# Changing a minibinder against a DUF11 domain

The target, from a Sphingorhabdus DUF11 domain-containing protein: MISKIKYILASAAVFAAMTSAHAASVELNSKIFVEKTTYLPNGTKRTTLEAPKTILPGDNLVFVVNYKNIEAKAANNIIITNPLPNAVNFVETHDGTEIVSVDGGRMWGKLSSLTVRKPDGTYRPALAGDVTHLRWKLNKSIGAGAGGKLIFRGSVK

The starting binder, a helical design of 87 residues: DEEKLRKELKELMEEAKRLAKELKRKRSGNPSKELKEKAAELIQEFEAADMDIEFYGVKNKEELEEAIKELEELNKKMKKLIEEMEQ

Modelled complex:
Amino acid sequence: MISKIKYILASAAVFAAMTSAHAASVELNSKIFVEKTTYLPNGTKRTTLEAPKTILPGDNLVFVVNYKNIEAKAANNIIITNPLPNAVNFVETHDGTEIVSVDGGRMWGKLSSLTVRKPDGTYRPALAGDVTHLRWKLNKSIGAGAGGKLIFRGSVK
Amino acid sequence: DEEKLRKELKELMEEAKRLAKELKRKRSGNPSKELKEKAAELIQEFEAADMDIEFYGVKNKEELEEAIKELEELNKKMKKLIEEMEQ
């Protein structure tokens, strides 16, 4: 009998969405999808999104952060912060409008402008693998009951 | 021909959204663990298909045909489970 190789699912709870809104009027809901390479009947490769049933090291993930203004009035100057799970390397956002932290949320900026202190006291440029948090500053007023999506990619360590 | 397939895909997705909404409603009220788990799996499959189409689009006839096949199967599964949850 040929046994199938089963992979232990990287805990979906570890990749679970942020549970708190930092703006009093904004609710956040996050979902995770797995990017897979599949093949059409004609042999052509395509990239698809699948439910996160089995997640393996090296898999690409798509994170969708849904936000909604739950107040009866418009919300302005909304800042959305999304911590990155430790098991996930940041890859990119869909539109590149985020700033990041590489030090647990203390300093924020474009990844290309950040540095990481090495054990010997010197500094190196920050890399995508150093990212601990993502942040978006919404420059528009969000009407009552209105919302949107923020999308980023990561990879499983 | 491609236009016909895009119309068919749109109709299947509209049906999928209605079925997923109904499945979410029945999941909330149904105490059976097995049925809740099956519903959760199909809802996640729908959400992935919906996001896949939104995020990557459907670029050509071959992709349209595969997406239609996948949605037809998904809708069939959702309908069957809804009927099972109704007894």

The site lies mostly on the target's strands, where hydrophobic F33, L49, V62, V64 and I151 sit among charged K31, E35, R46 and R153. The binder meets it with its second helix and a little of its third.

All structures and binding changes here are computed, not measured. Each candidate makes two changes to the baseline, the best design so far.

## A to G at position 48, Y to F at position 56

Q: Binder A48 rests on target F33 and E50. Binder Y56 hydrogen-bonds to target E35 and lies against T47, T48 and L49. Is this candidate predicted to at least match the baseline?

A: No, it falls far short, with no reliable placement on the target. Glycine may loosen the helix, and phenylalanine lacks the hydroxyl for bonding to E35.

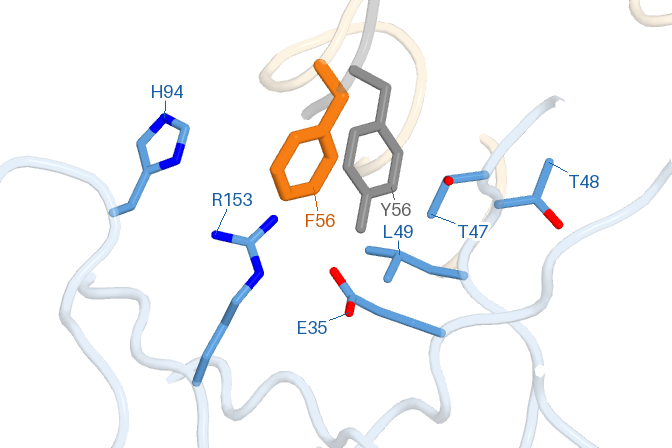
Y to F at position 56 near target E35, T47, T48 and L49, with the old side chain gray, the new orange and the target's residues blue. Here and below, any dashes link polar atoms that lie close in one sampled model; the description keeps to bonds found in a majority of the models.

## E to A at position 47, E to G at position 62

Q: Binder E47 lies on target F33 and forms a salt bridge with K31, while binder E62 grazes target L40 and N42. What is the expected impact on binding?

A: Strongly negative, and the docking becomes uncertain. Alanine probably covers too little of K31 and F33, and glycine may weaken the third helix.

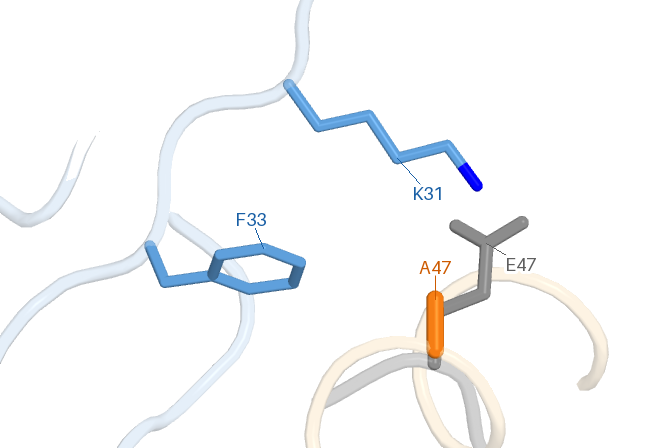
E to A at position 47, beside target K31 and F33.

## Y to L at position 56, E to R at position 63

Q: Binder Y56 spans target E35 and T47 through L49, and binder E63 brushes target L40 and R46. What do these changes do to predicted affinity?

A: They lower it sharply. Binder L56 only skims target L49, and binder R63 puts positive charge near target R46, whose salt bridge moves from binder D52 to E66. Lost packing and repulsion may both contribute.

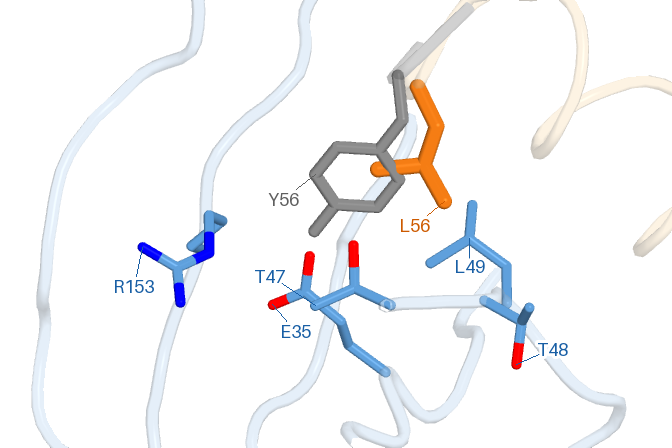
Y to L at position 56, with target E35, T47, T48 and L49.

## E to R at position 54, E to D at position 63

Q: Binder E54 lightly touches target K149, as binder E63 does target L40 and R46. Is this candidate likely to be stickier?

A: No, likely far less sticky, and no dependable complex emerges. Arginine may repel K149, while aspartate has less reach toward R46.

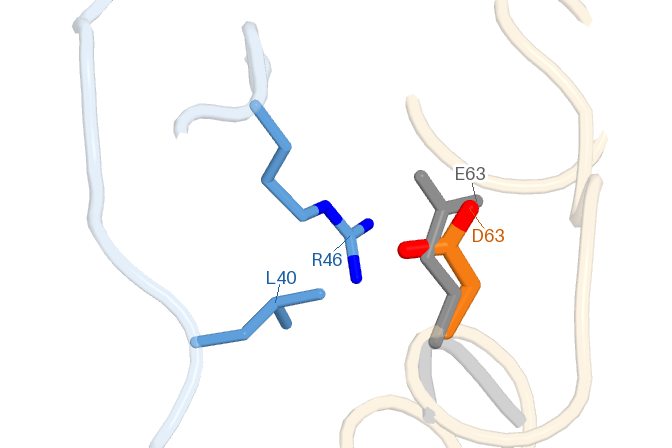
E to D at position 63, laid onto the baseline's pose near target L40 and R46.

## E to I at position 47, Y to T at position 56

Q: Binder E47 covers target K31 and F33, and binder Y56 bonds to target E35. Is the target expected to be held less tightly?

A: Yes, much less, and the binder's position is unresolved. Both replacements branch close to the backbone, which helices tend to disfavor, and threonine probably cannot span the tyrosine's patch.

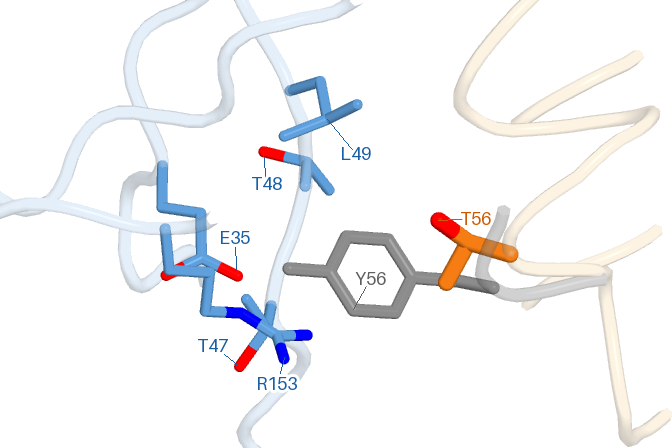
Y to T at position 56, laid onto the baseline's pose near target E35, T47, T48 and L49.

## A to S at position 48, D to M at position 52

Q: Binder A48 sits against target F33 and E50. Binder D52 pairs with target R46 and touches T48 and L49. Does this candidate reach the baseline's predicted binding?

A: No, it misses widely and finds no convincing pose. Methionine may be too long here, or serine too polar beside F33.

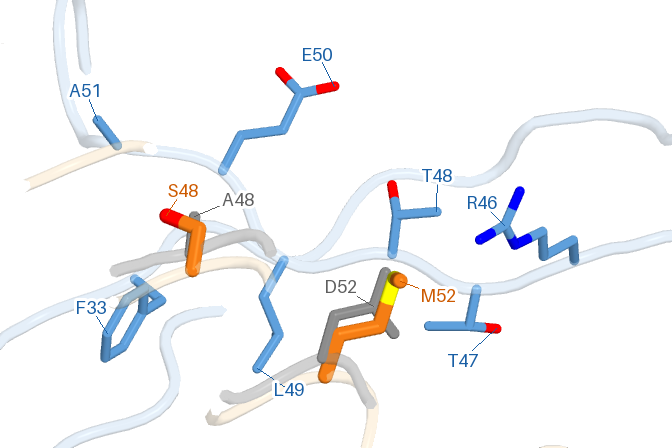
D to M at position 52 and A to S at position 48, with target F33, R46, T48, L49 and E50.

## L to M at position 9, Y to T at position 56

Q: Binder L9, in the first helix, has no lasting target contact, whereas binder Y56 lies along target T47 through L49. How is binding likely to respond?

A: Very badly. Binder M9 stays off the interface, T56 merely grazes target T47, and binder D52 loses its bridge to target R46. Losing the tyrosine is the likelier cause, though an effect on the fold is possible.

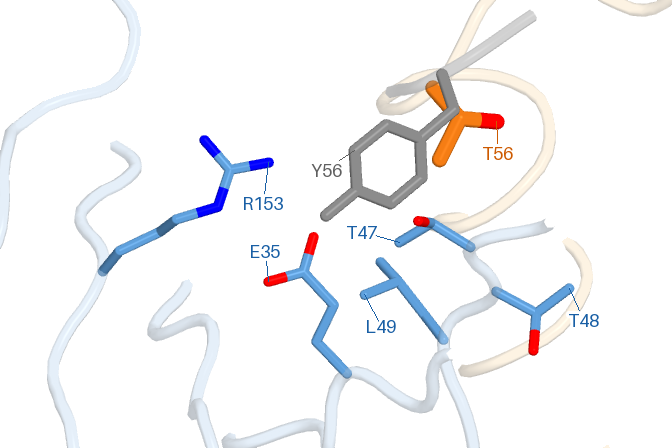
Y to T at position 56, with target E35, T47, T48 and L49.

## M to L at position 51, D to I at position 52

Q: Binder M51 nestles among target F33, L49 and V64, and binder D52 bridges to target R46. What happens to computed affinity?

A: It drops. Binder L51 keeps methionine's partners, and I52 lies on target T47 through L49 without the bridge. Binder E47, A48 and F55 each lose a contact, suggesting that the branched side chains reseat the helix.

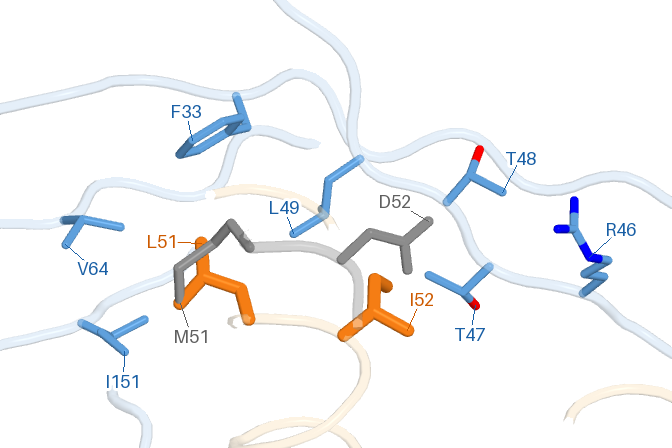
M to L at position 51 and D to I at position 52, with target F33, R46, L49 and V64.

## A to S at position 48, F to Y at position 55

Q: Binder A48 meets target F33 and E50, and binder F55 sits among target L49, V62, H94, I151 and R153. Should we expect a stickier binder?

A: No, likely a less sticky one. Binder S48 adds a hydrogen bond to the backbone of target A51, but binder Y55 loses target V62 and R153. Its hydroxyl may fit this largely hydrophobic patch poorly.

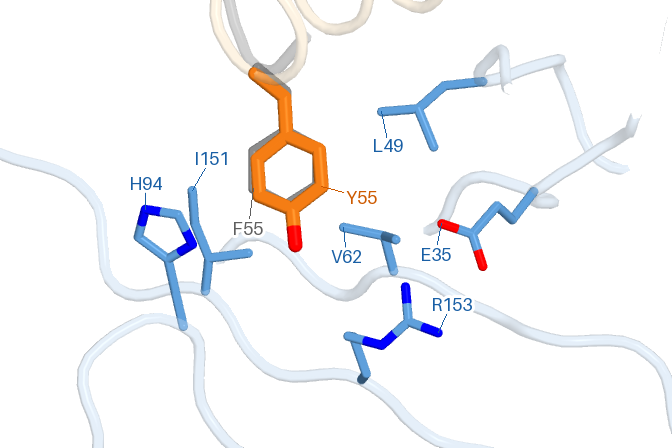
F to Y at position 55, with target L49, V62, H94, I151 and R153.

## D to T at position 52, E to H at position 66

Q: Binder D52 engages target R46, T48 and L49, and binder E66 leans on target L40. Will the modelled grip loosen?

A: No, it tightens, and this candidate becomes the baseline. Binder T52 touches target T48 and hydrogen-bonds to the backbone of L49, while binder H66 stays on target L40. Binder E63 takes over the bridge to target R46, and binder E62 settles on target N42. Gaining a backbone bond while keeping R46 paired plausibly helps, though neither change is tested alone.

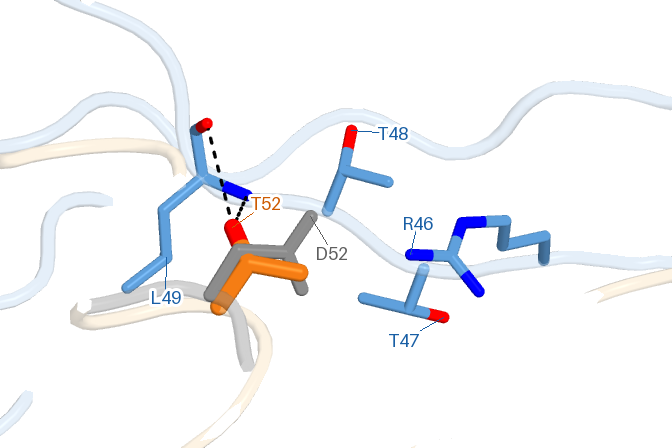
D to T at position 52, with target R46, T47, T48 and L49.

## K to A at position 7, K to E at position 61

Q: Neither binder lysine steadily touches the target. Is this candidate predicted to hold level with the baseline?

A: No, it falls short. The new residues also make no steady contact, yet target R46 trades binder E63 for E70. The contacts do not explain how these changes cause that.

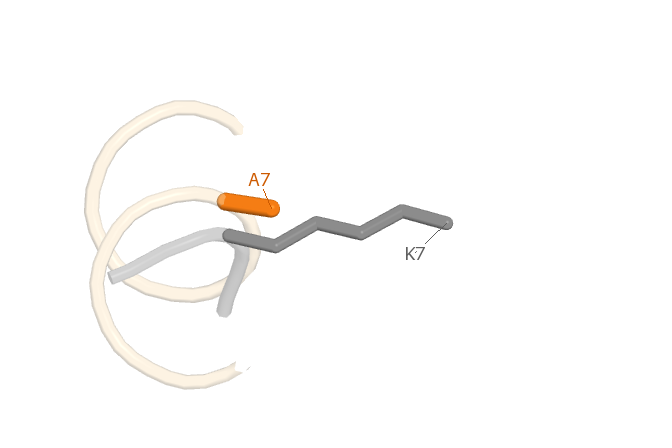
K to A at position 7, with no target residue close enough to draw.

## E to W at position 47, F to L at position 55

Q: Binder E47 lies across target K31 and F33, bridging to the lysine. Binder F55 now rests on target V62, H94 and I151. What is the likely effect on binding?

A: Positive, and both changes join the baseline. Binder W47 covers K31 and F33 without the bridge, while L55 touches its patch only lightly. Binder A48 reaches target L49, and binder H66 hydrogen-bonds to target R46. The broad indole may suit the target's ring and lysine stem, but leucine could also let the helix settle.

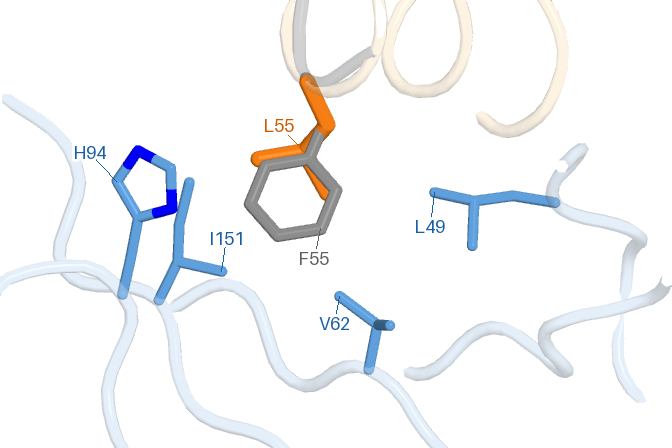
F to L at position 55, with target L49, V62, H94 and I151.

## L to A at position 55, E to D at position 63

Q: Binder L55 skims target L49, V62, H94 and I151, and binder E63 lies against target R46. Where does predicted affinity go?

A: Far down. Binder A55 has no steady contact, D63 hardly reaches target R46, and binder H66 loses its bond to that arginine. Both side chains are probably too short.

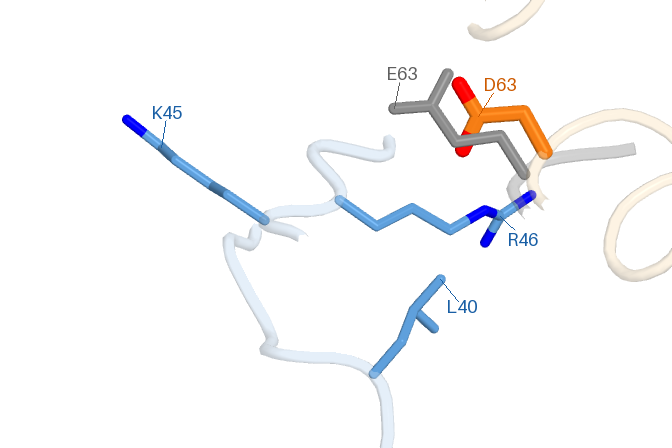
E to D at position 63, with target L40, K45 and R46.

## Q to L at position 44, E to Q at position 63

Q: Binder Q44 brushes target F33, A51 and P52, while binder E63 flanks target R46. Is greater stickiness likely?

A: No, it likely declines. Binder L44 rests on target A51, and binder Q63 keeps target R46 and bonds to the backbone of K45. These gains may not repay the lost negative charge near R46.

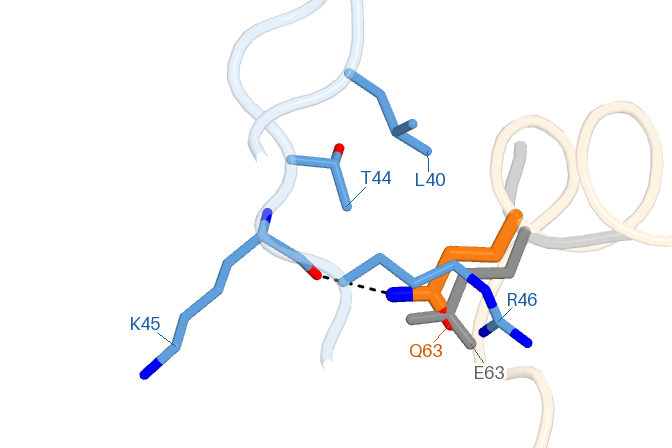
E to Q at position 63, with target L40, T44, K45 and R46.

## K to E at position 10, T to M at position 52

Q: Binder K10 has no steady target partner, and binder T52 bonds to the backbone of target L49. Is the predicted hold weaker?

A: Yes, much weaker. Binder E10 remains off the interface. Binder M52 spreads over target T47 through L49 without the backbone bond, and binder A48, Y56 and E62 each lose a contact. Methionine's bulk probably displaces the helix.

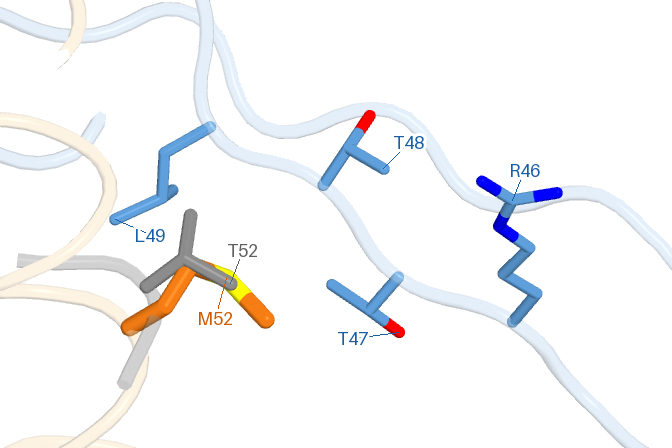
T to M at position 52, with target R46, T47, T48 and L49.

## E to P at position 41, E to R at position 54

Q: In this baseline, binder E41 and E54 form salt bridges with target K53 and K149, respectively. Does the candidate clear the bar for predicted binding?

A: No, it falls below. Binder P41 loses touch with the target, and R54 lies against K149 with a like charge. The lost bridges are a plausible cause, and proline may also disturb the helix.

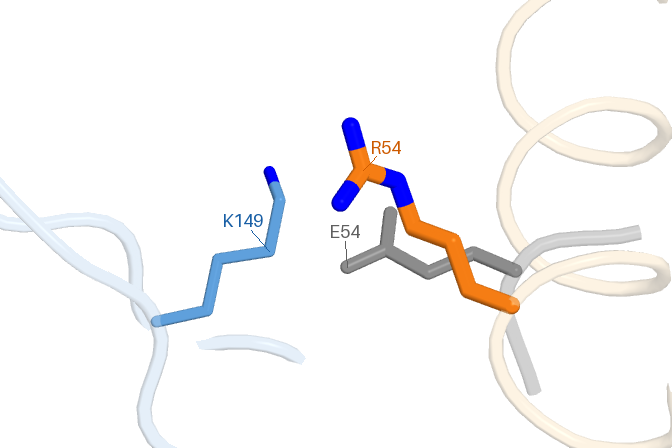
E to R at position 54, beside target K149.

## W to F at position 47, Y to H at position 56

Q: Binder W47 covers target K31 and F33. Binder Y56 now hydrogen-bonds to target E35 and R153 while lying on T47 through L49. What impact should we expect?

A: Most likely a strongly negative one. Binder F47 keeps both partners, but H56 retains only target E35 and T47. The shorter histidine seems unable to do tyrosine's whole job, although the smaller ring at 47 may contribute.

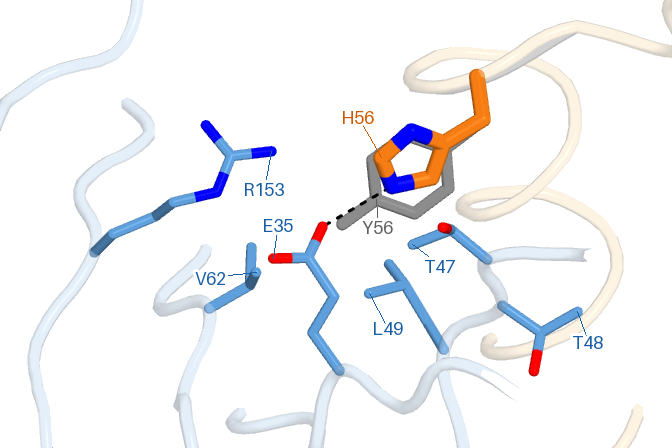
Y to H at position 56, with target E35, T47, T48, L49 and R153.

## A to R at position 48, E to D at position 54

Q: Binder A48 fits against target F33, L49 and E50, and binder E54 pairs with target K149. What becomes of computed affinity?

A: It falls steeply, leaving no trustworthy pose. Arginine probably crowds alanine's space, and aspartate may fall short of K149.

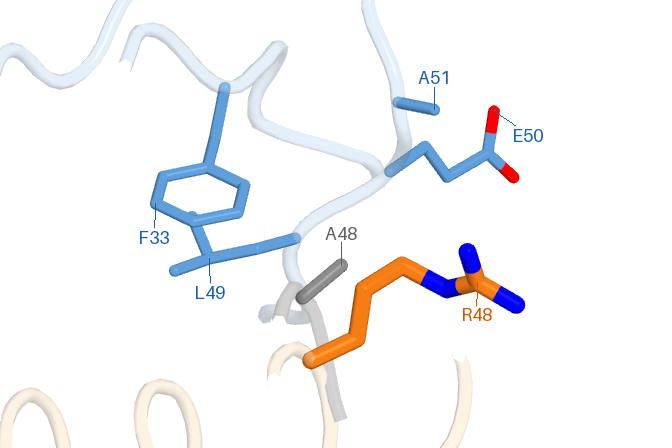
A to R at position 48, with target F33, L49, E50 and A51.

## What this target wants

The best design carries E to W at position 47, D to T at position 52, F to L at position 55 and E to H at position 66. It has a confidently modelled interface and is predicted to bind far better than the start.

Its sequence: DEEKLRKELKELMEEAKRLAKELKRKRSGNPSKELKEKAAELIQEFWAADMTIELYGVKNKEELEHAIKELEELNKKMKKLIEEMEQ

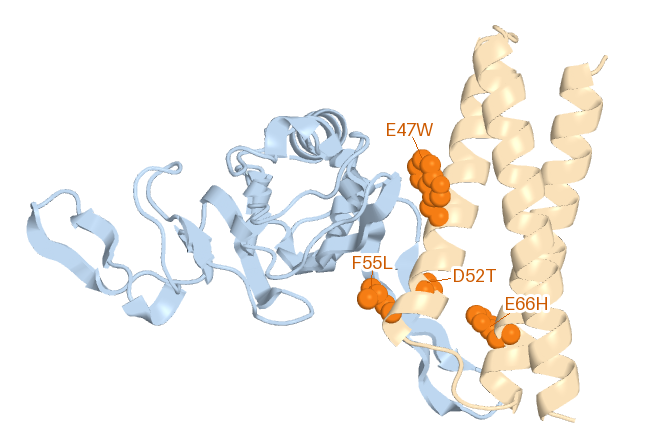
The final complex, with the target pale blue, the binder pale orange and the side chains that differ from the start as orange spheres.

Because changes come in pairs, each position's preference is an inference. The predictions favor a second helix anchored by Y56, whose ring lies on target T47 through L49 and whose hydroxyl can bond to E35 and R153. Every candidate replacing it fares far worse.

Along that helix, they favor broad W47 over target K31 and F33, small A48, and flexible M51 against target F33, L49 and V64. Position 52 suits a compact hydrogen-bonding threonine aimed at the backbone of target L49, and position 55 a medium-sized hydrophobe such as leucine.

Around the edges, they favor binder E41, E54 and E63 facing target K53, K149 and R46, with binder H66 meeting target L40 and R46. They argue against bulk at binder positions 48 and 52, alanine at 55, and shortening the glutamates at 54 and 63 or giving up their negative charge.